Scientist: The target is the LpdD-like chaperone-like domain-containing protein from Lactobacillus equicursoris.

Target sequence: MGREIVKQFKVSMAGYTITAVVHRLNRDLVVLLYGGDLPHVGSVLCYDKASEEKTEVNYYSHDGRYHKDIIIARVFFEKIKHTLPGNLNLTAGVHIDGISQEQIKAAPVMTEKLAEQVTDWLKKEAGNFKDPQYTSHFK

Starting nanobody, numbered sequentially along the chain: EVQLVESGGGVVQPGGSLRLSCVASRIPWSLLMLAWYRQTPGNQRDWLATIGLLGNINYADSVKGRFTVSRDNAKNTVYLQMNSLRPEDTALYYCRDKILEYWGQGTLVTVSS

Modelled complex:
Amino acid sequence: MGREIVKQFKVSMAGYTITAVVHRLNRDLVVLLYGGDLPHVGSVLCYDKASEEKTEVNYYSHDGRYHKDIIIARVFFEKIKHTLPGNLNLTAGVHIDGISQEQIKAAPVMTEKLAEQVTDWLKKEAGNFKDPQYTSHFK
Amino acid sequence: EVQLVESGGGVVQPGGSLRLSCVASRIPWSLLMLAWYRQTPGNQRDWLATIGLLGNINYADSVKGRFTVSRDNAKNTVYLQMNSLRPEDTALYYCRDKILEYWGQGTLVTVSS
Repeated sequence: MGREIVKQFKVSMAGYTITAVVHRLNRDLVVLLYGGDLPHVGSVLCYDKASEEKTEVNYYSHDGRYHKDIIIARVFFEKIKHTLPGNLNLTAGVHIDGISQEQIKAAPVMTEKLAEQVTDWLKKEAGNFKDPQYTSHFK
Repeated sequence: EVQLVESGGGVVQPGGSLRLSCVASRIPWSLLMLAWYRQTPGNQRDWLATIGLLGNINYADSVKGRFTVSRDNAKNTVYLQMNSLRPEDTALYYCRDKILEYWGQGTLVTVSS
């Protein structure tokens, strides 16, 4: 049967939208989170399901303030972590020129709402995975 | 500067109860996605539970039904209610903000007969 392997989710608050584009590669997910007026690559979060290890890459800000993108990535990840059927690659890039305090406060909430939608979608697709065939030689 | 302070640890008999508190300073409640961990000597910290920004809670299987998380946004405080305590629950208990990745200093719980 036809099964979506790419799906979009959107949440709008405080006059802007954050979009999650989710590509399912069997058990693994590749997710792009973006919003605002200048899409970019601000943070990358990778999760290895087998080892349960998380790795993060942040693109540096000269002023030393923490980046909204890593906050967004972490909110999304922590919400879906226990539903993930496999590995995750997550890229986050939300930018609004002249962002307001209301918009700053909305971003984590919008992201958690997006993650809830993705979680619900993943539960509906549970049991439709195919395990890969591996060799016993890893080098 | 961000600060997390745990309290409420102590000595309790098996079957007893304790409530731990984690008070957060300089973290807005809207960024307070808080997790509880515990650690025994010689081991890594074990995740117990996480409360999300919308109030949804995930628990580790080892504590489901015995431990409950709640929050008081007016006090910027997250609680861990521990019931039916067992000797293996003896540990140093930590809270951590998962978004800003700060740790508290921990509070000791000893369950002994």

Colleague: All structures and binding effects here are computational predictions, not experimental measurements.

Scientist: Tighter or looser binding after Leu54Tyr in the nanobody?

Colleague: Looser, by prediction, so the starting design remains the baseline. Leu54, in CDR2, rests against the target's helical Glu112 and Lys113, and its backbone hydrogen-bonds to Glu112. With tyrosine, the nanobody has no reliable placement. The long, rigid ring may fit poorly where that backbone has to approach the helix.

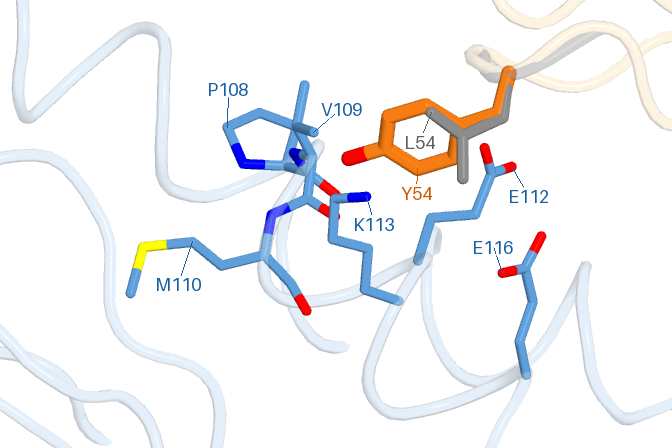
Leu54Tyr overlaid on the earlier pose near target Glu112, Lys113 and Glu116, with the old side chain gray, the new one orange and target residues blue. Here and below, any dashes link polar atoms that lie close in one sampled model; some don't hold up in repeat predictions, and the text doesn't count them.

Scientist: Tell me whether Met33Phe + Leu53Ile + Lys98Glu + Ile99Val affects binding to the target.

Colleague: It seems to: predicted binding weakens, and the baseline stays. In the baseline, CDR1's Met33 touches target Val75 and Glu78, while CDR2's Leu53 lies against target Val75, Pro108 and Glu112. In CDR3, Lys98 forms a salt bridge with target Glu78, and Ile99 covers target Ile71, Arg74 and Val75. The variant's pose is uncertain, and with all three loops changed, no single replacement can be blamed.

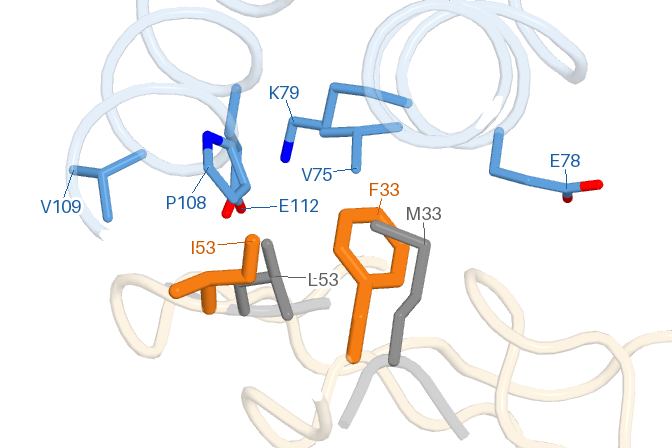
Leu53Ile and Met33Phe near target Val75, Glu78, Lys79, Pro108 and Glu112.

Scientist: Ile99Thr: keep or toss, binding-wise?

Colleague: Toss; modelled binding worsens. Besides covering the target's Ile71, Arg74 and Val75, the nanobody's Ile99 makes a backbone hydrogen bond to Arg74. No dependable pose emerges with threonine. It keeps the branched shape but brings a hydroxyl to a largely greasy patch, where shedding water probably costs more than it returns.

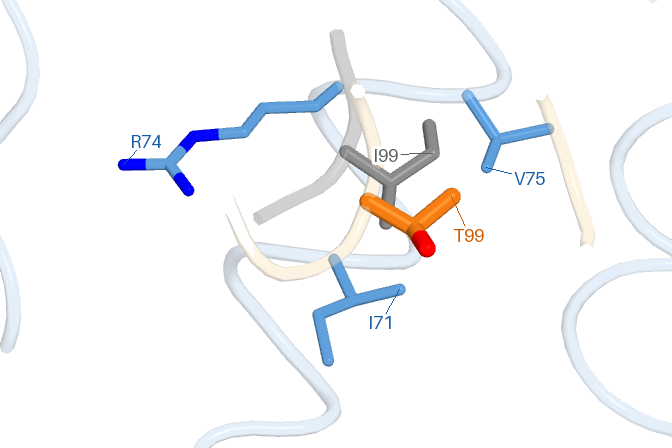
Ile99Thr beside target Ile71, Arg74 and Val75.

Scientist: Weaker or stronger: the binder with Gly52Ser?

Colleague: Stronger, the predictions say, and this becomes the baseline. Gly52 in CDR2 only grazes the target's Glu112, whereas serine hydrogen-bonds to it. A small hydroxyl suits a nearby carboxylate, which likely explains the gain. Elsewhere, the nanobody's Leu54 picks up target Glu116, though Met33 loses target Val75 and framework Trp47 loses target His82.

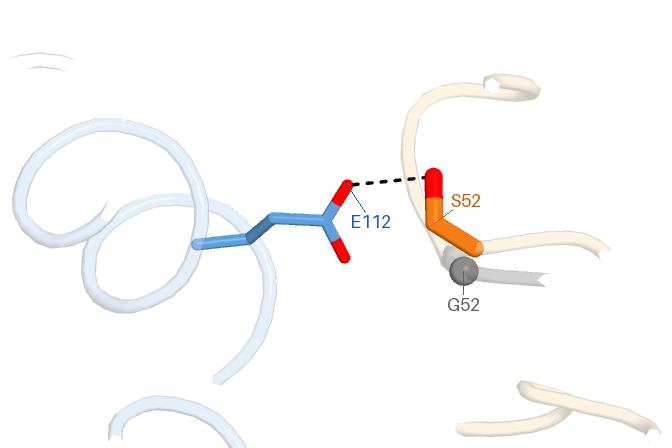
Gly52Ser beside target Glu112.

Scientist: Does Met33Thr + Leu53Phe + Leu54Ile + Glu101Trp strengthen or weaken the complex?

Colleague: It weakens it greatly in the predictions, so we stay with the baseline. There, Met33 touches target Glu78, Leu53 and Leu54 hold target Glu112 through their backbones, and CDR3's Glu101 forms salt bridges with target Lys54 and Arg74. The variant finds no clear position. Reshaping both leucines could disturb their grip, and tryptophan cannot form salt bridges, but this step doesn't separate those effects.

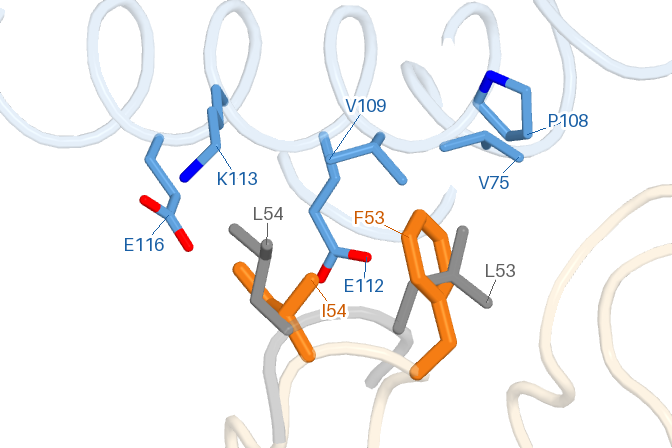
Leu53Phe and Leu54Ile near target Val75, Pro108, Val109, Glu112 and Lys113.

Scientist: Tighter or looser with Lys98Glu alone?

Colleague: Predicted to be looser, so the baseline holds. The lysine's salt bridge to target Glu78 disappears, and the glutamate makes no lasting contact. The nanobody's Ile99 now reaches Glu78, but Leu53 slips off target Val75 and Leu54 off target Glu116. In this setting, giving up the charge pair apparently goes uncompensated.

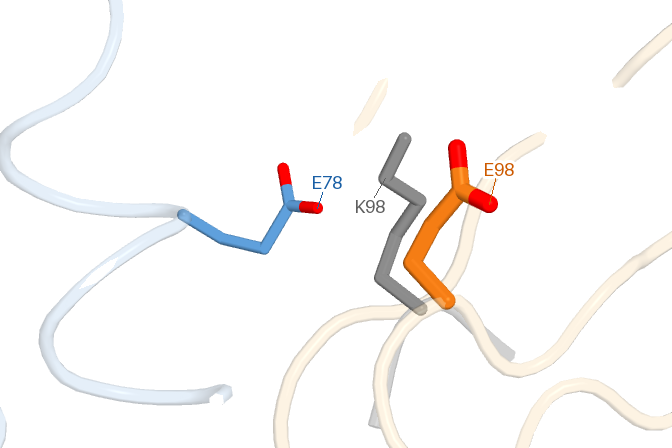
Lys98Glu near target Glu78.

Scientist: Tell me whether Leu53Ile + Asn58Arg + Ile99Val + Glu101Arg changes binding.

Colleague: It seems to: computed binding improves, making this the baseline. Ile53 keeps leucine's contacts and adds target Val109. Asn58 in CDR2 had no stable partner by now, while the longer arginine lies against target His82 and hydrogen-bonds to it. Val99, smaller but still nonpolar, keeps isoleucine's contacts.

Scientist: And the charge reversal at nanobody position 101?

Colleague: It swaps partners. Glutamate paired with the target's Lys54 and Arg74 but sat near the like-charged Glu56, on a target strand. Arginine pairs with Glu56 and sits near the two positive residues. This mixed patch offers either charge both attraction and repulsion, and the credit belongs to the whole set.

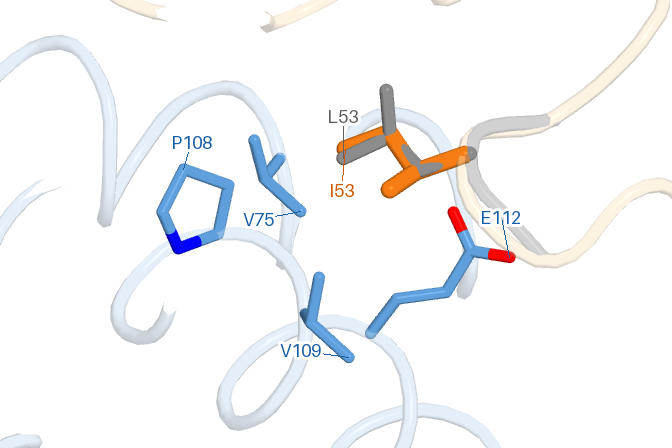
Leu53Ile among target Val75, Pro108, Val109 and Glu112.

Scientist: Leu31Met + Ile53Leu + Arg58Lys + Leu100Glu: keep or toss?

Colleague: Toss; predicted binding is much worse. In the baseline, CDR1's Leu31 has no regular partner, Ile53 sits on target Val75, Pro108 and Val109, Arg58 holds target His82, and CDR3's Leu100 touches target Ile71. The variant can't be placed with confidence. A charged glutamate facing the greasy Ile71 is a plausible culprit, though it isn't tested alone.

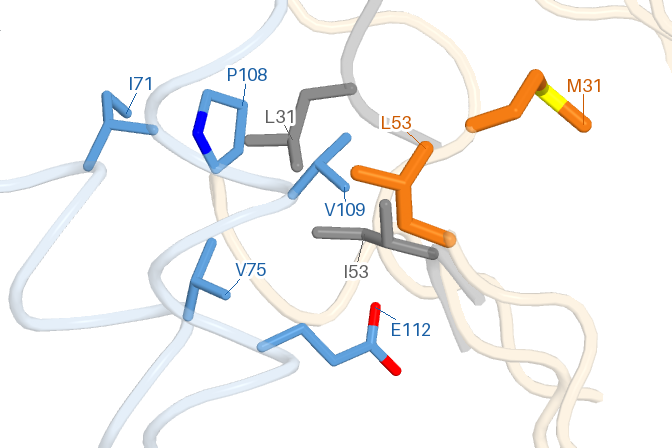
Ile53Leu and Leu31Met near target Ile71, Val75, Pro108, Val109 and Glu112.

Scientist: Weaker or stronger with Leu54Trp + Arg58Phe + Val99Ile + Leu100Phe?

Colleague: Far weaker as modelled, so none of it carries forward. No trustworthy pose remains. Phenylalanine cannot reproduce Arg58's side-chain hydrogen bonding, the likely link to target His82, and large rings replace the leucines against target Glu112 and Ile71, where they may crowd the fit. Isoleucine at nanobody position 99 is less suspect, since earlier baselines accommodate it.

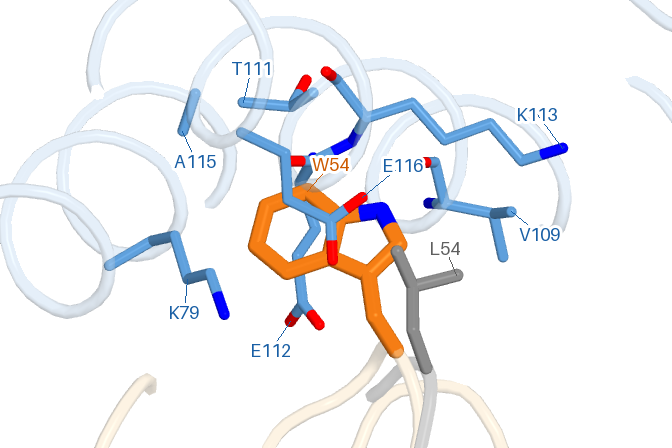
Leu54Trp overlaid on the earlier pose near target Lys79, Glu112, Lys113 and Glu116.

Scientist: Does Leu54Tyr + Val99Gln + Leu100Ile strengthen or weaken the complex?

Colleague: It is predicted to weaken it sharply, and the baseline is unchanged. Leu54 lay against target Glu112 and Lys113, and Val99 and Leu100 shared target Ile71; now the arrangement is unresolved. Tyrosine already fares poorly alone, and glutamine, like threonine, puts a polar group on a greasy patch. Both may contribute, while the effect of Leu100Ile is unknown.

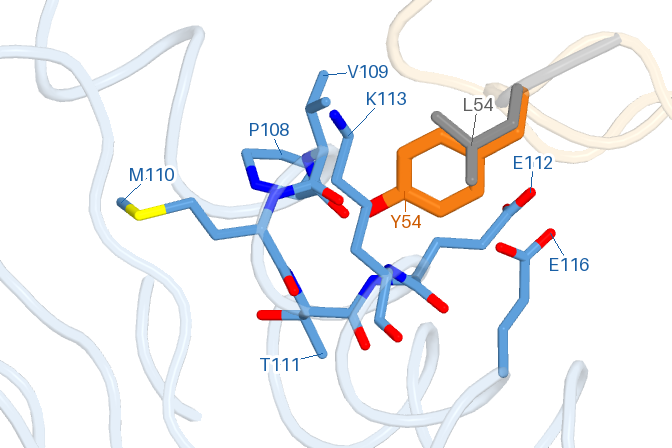
Leu54Tyr overlaid on the earlier pose near target Val109, Glu112, Lys113 and Glu116.

Scientist: Tighter or looser after Ser52Lys?

Colleague: Much looser in the predictions, so serine stays. It hydrogen-bonds to target Glu112, and with lysine there is no convincing pose. A positive charge beside a glutamate sounds attractive, but the backbones of nanobody residues 53 and 54 also bind Glu112. I infer that there is too little room for a long side chain.

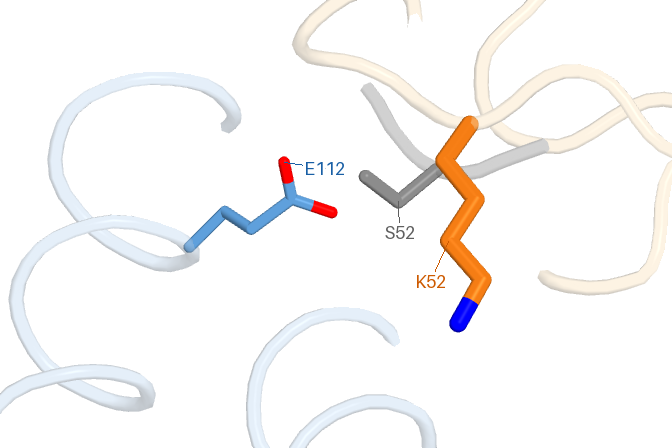
Ser52Lys beside target Glu112.

Scientist: Tell me whether Trp29Tyr + Met33Phe + Lys98Glu affects binding.

Colleague: It seems to: predicted binding improves greatly, and this is the new baseline. In CDR1, Tyr29 keeps tryptophan's contacts with target Ile71 and Ile104 and adds Pro108. Met33 touched only target Glu78, whereas Phe33 also reaches Lys79 and Glu112, its flat ring probably resting on their hydrocarbon stems. Glu98 still touches target Glu78, without the salt bridge, and a positive charge no longer sits near target Lys81.

Scientist: But Lys98Glu is unfavorable alone, and so is the earlier set containing Met33Phe.

Colleague: Yes, in different baselines. Broader CDR1 packing may outweigh the lost salt bridge, or the replacements accepted since may change what these positions prefer. The contacts don't settle it, so Glu98 itself may or may not help.

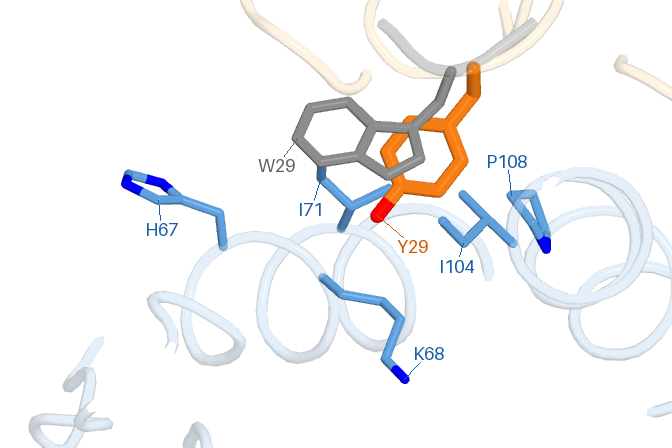
Trp29Tyr near target His67, Lys68, Ile71, Ile104 and Pro108.

Scientist: Leu100Met: keep or toss?

Colleague: Either, as computed binding is about the same, and the baseline keeps leucine. Methionine touches target Ile71 just as leucine does. Both are nonpolar and similar in size, which seems to be enough here.

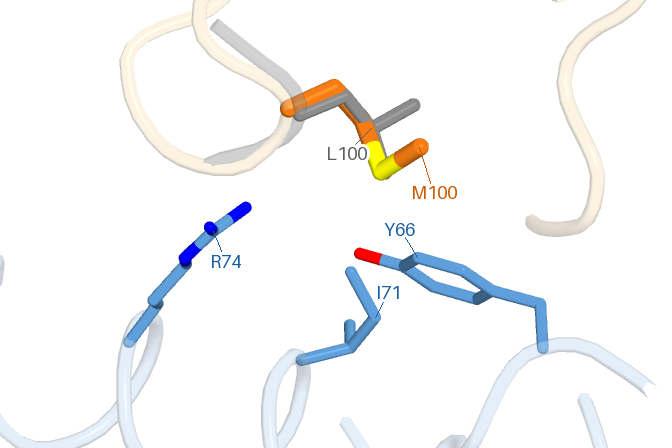
Leu100Met near target Tyr66, Ile71 and Arg74.

Scientist: Weaker or stronger with Tyr29Leu + Arg58His + Val99Arg + Arg101Lys?

Colleague: Much weaker by prediction, so the baseline stands. The variant has no settled position. It gives up the ring on target Ile71, Ile104 and Pro108, shortens the reach to target His82, and alters the partner of target Glu56. Arginine at nanobody position 99 also brings charge to a greasy patch beside the target's own Arg74. Any of these could contribute.

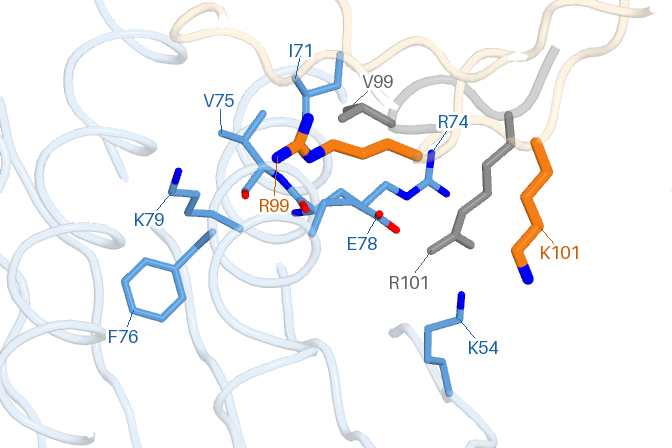
Val99Arg and Arg101Lys overlaid on the earlier pose near target Lys54, Ile71, Arg74, Val75 and Glu78.

Scientist: Does Ser52Tyr + Asn56Leu + Glu98Gln strengthen or weaken the complex?

Colleague: It weakens it badly in the predictions, and we keep the baseline. There, Ser52 hydrogen-bonds to target Glu112, CDR2's Asn56 hydrogen-bonds to target Lys79, and Glu98 touches target Glu78. The variant's placement is unreliable. Tyrosine may overfill serine's space, as lysine seems to, and leucine's side chain cannot hydrogen-bond, but neither is isolated.

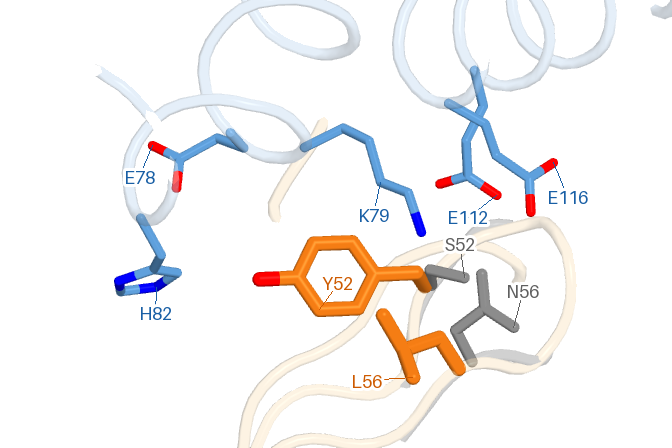
Ser52Tyr and Asn56Leu near target Glu78, Lys79, His82, Glu112 and Glu116.

Scientist: Which design is best overall?

Colleague: The one carrying Trp29Tyr + Met33Phe + Gly52Ser + Leu53Ile + Asn58Arg + Lys98Glu + Ile99Val + Glu101Arg. It has a confidently modelled interface and is predicted to bind far better than the start. It even contains the entire set that fares poorly in the second step, which shows how much context matters.

Final sequence: EVQLVESGGGVVQPGGSLRLSCVASRIPYSLLFLAWYRQTPGNQRDWLATISILGNIRYADSVKGRFTVSRDNAKNTVYLQMNSLRPEDTALYYCRDEVLRYWGQGTLVTVSS

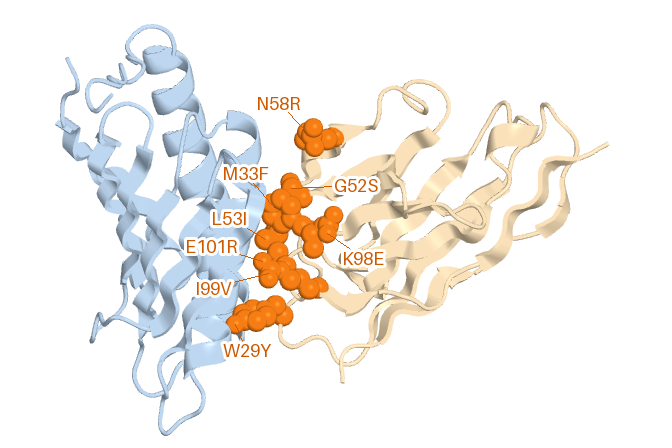
The whole final complex, with the target pale blue, the nanobody pale orange and side chains that differ from the start as orange spheres.

Scientist: So what does this target want from a binder?

Colleague: The predictions favor nonpolar cover over the target's helical Ile71, Val75, Ile104, Pro108 and Val109. The nanobody supplies it with Tyr29, Leu32, Ile53, a small branched residue such as valine at 99, and leucine or methionine at 100. They also favor holding target Glu112 with a small hydrogen-bonding serine at nanobody position 52 and the backbones of Ile53 and Leu54, with Phe33 alongside.

Around that core, the best design pairs its Asn56 with target Lys79, Arg58 with target His82, and Arg101 with target Glu56, though none of these is tested alone. The preferred charge at nanobody position 98 is unsettled. The predictions argue against bulk at nanobody position 52, large rings at 54, and polar or charged side chains at 99.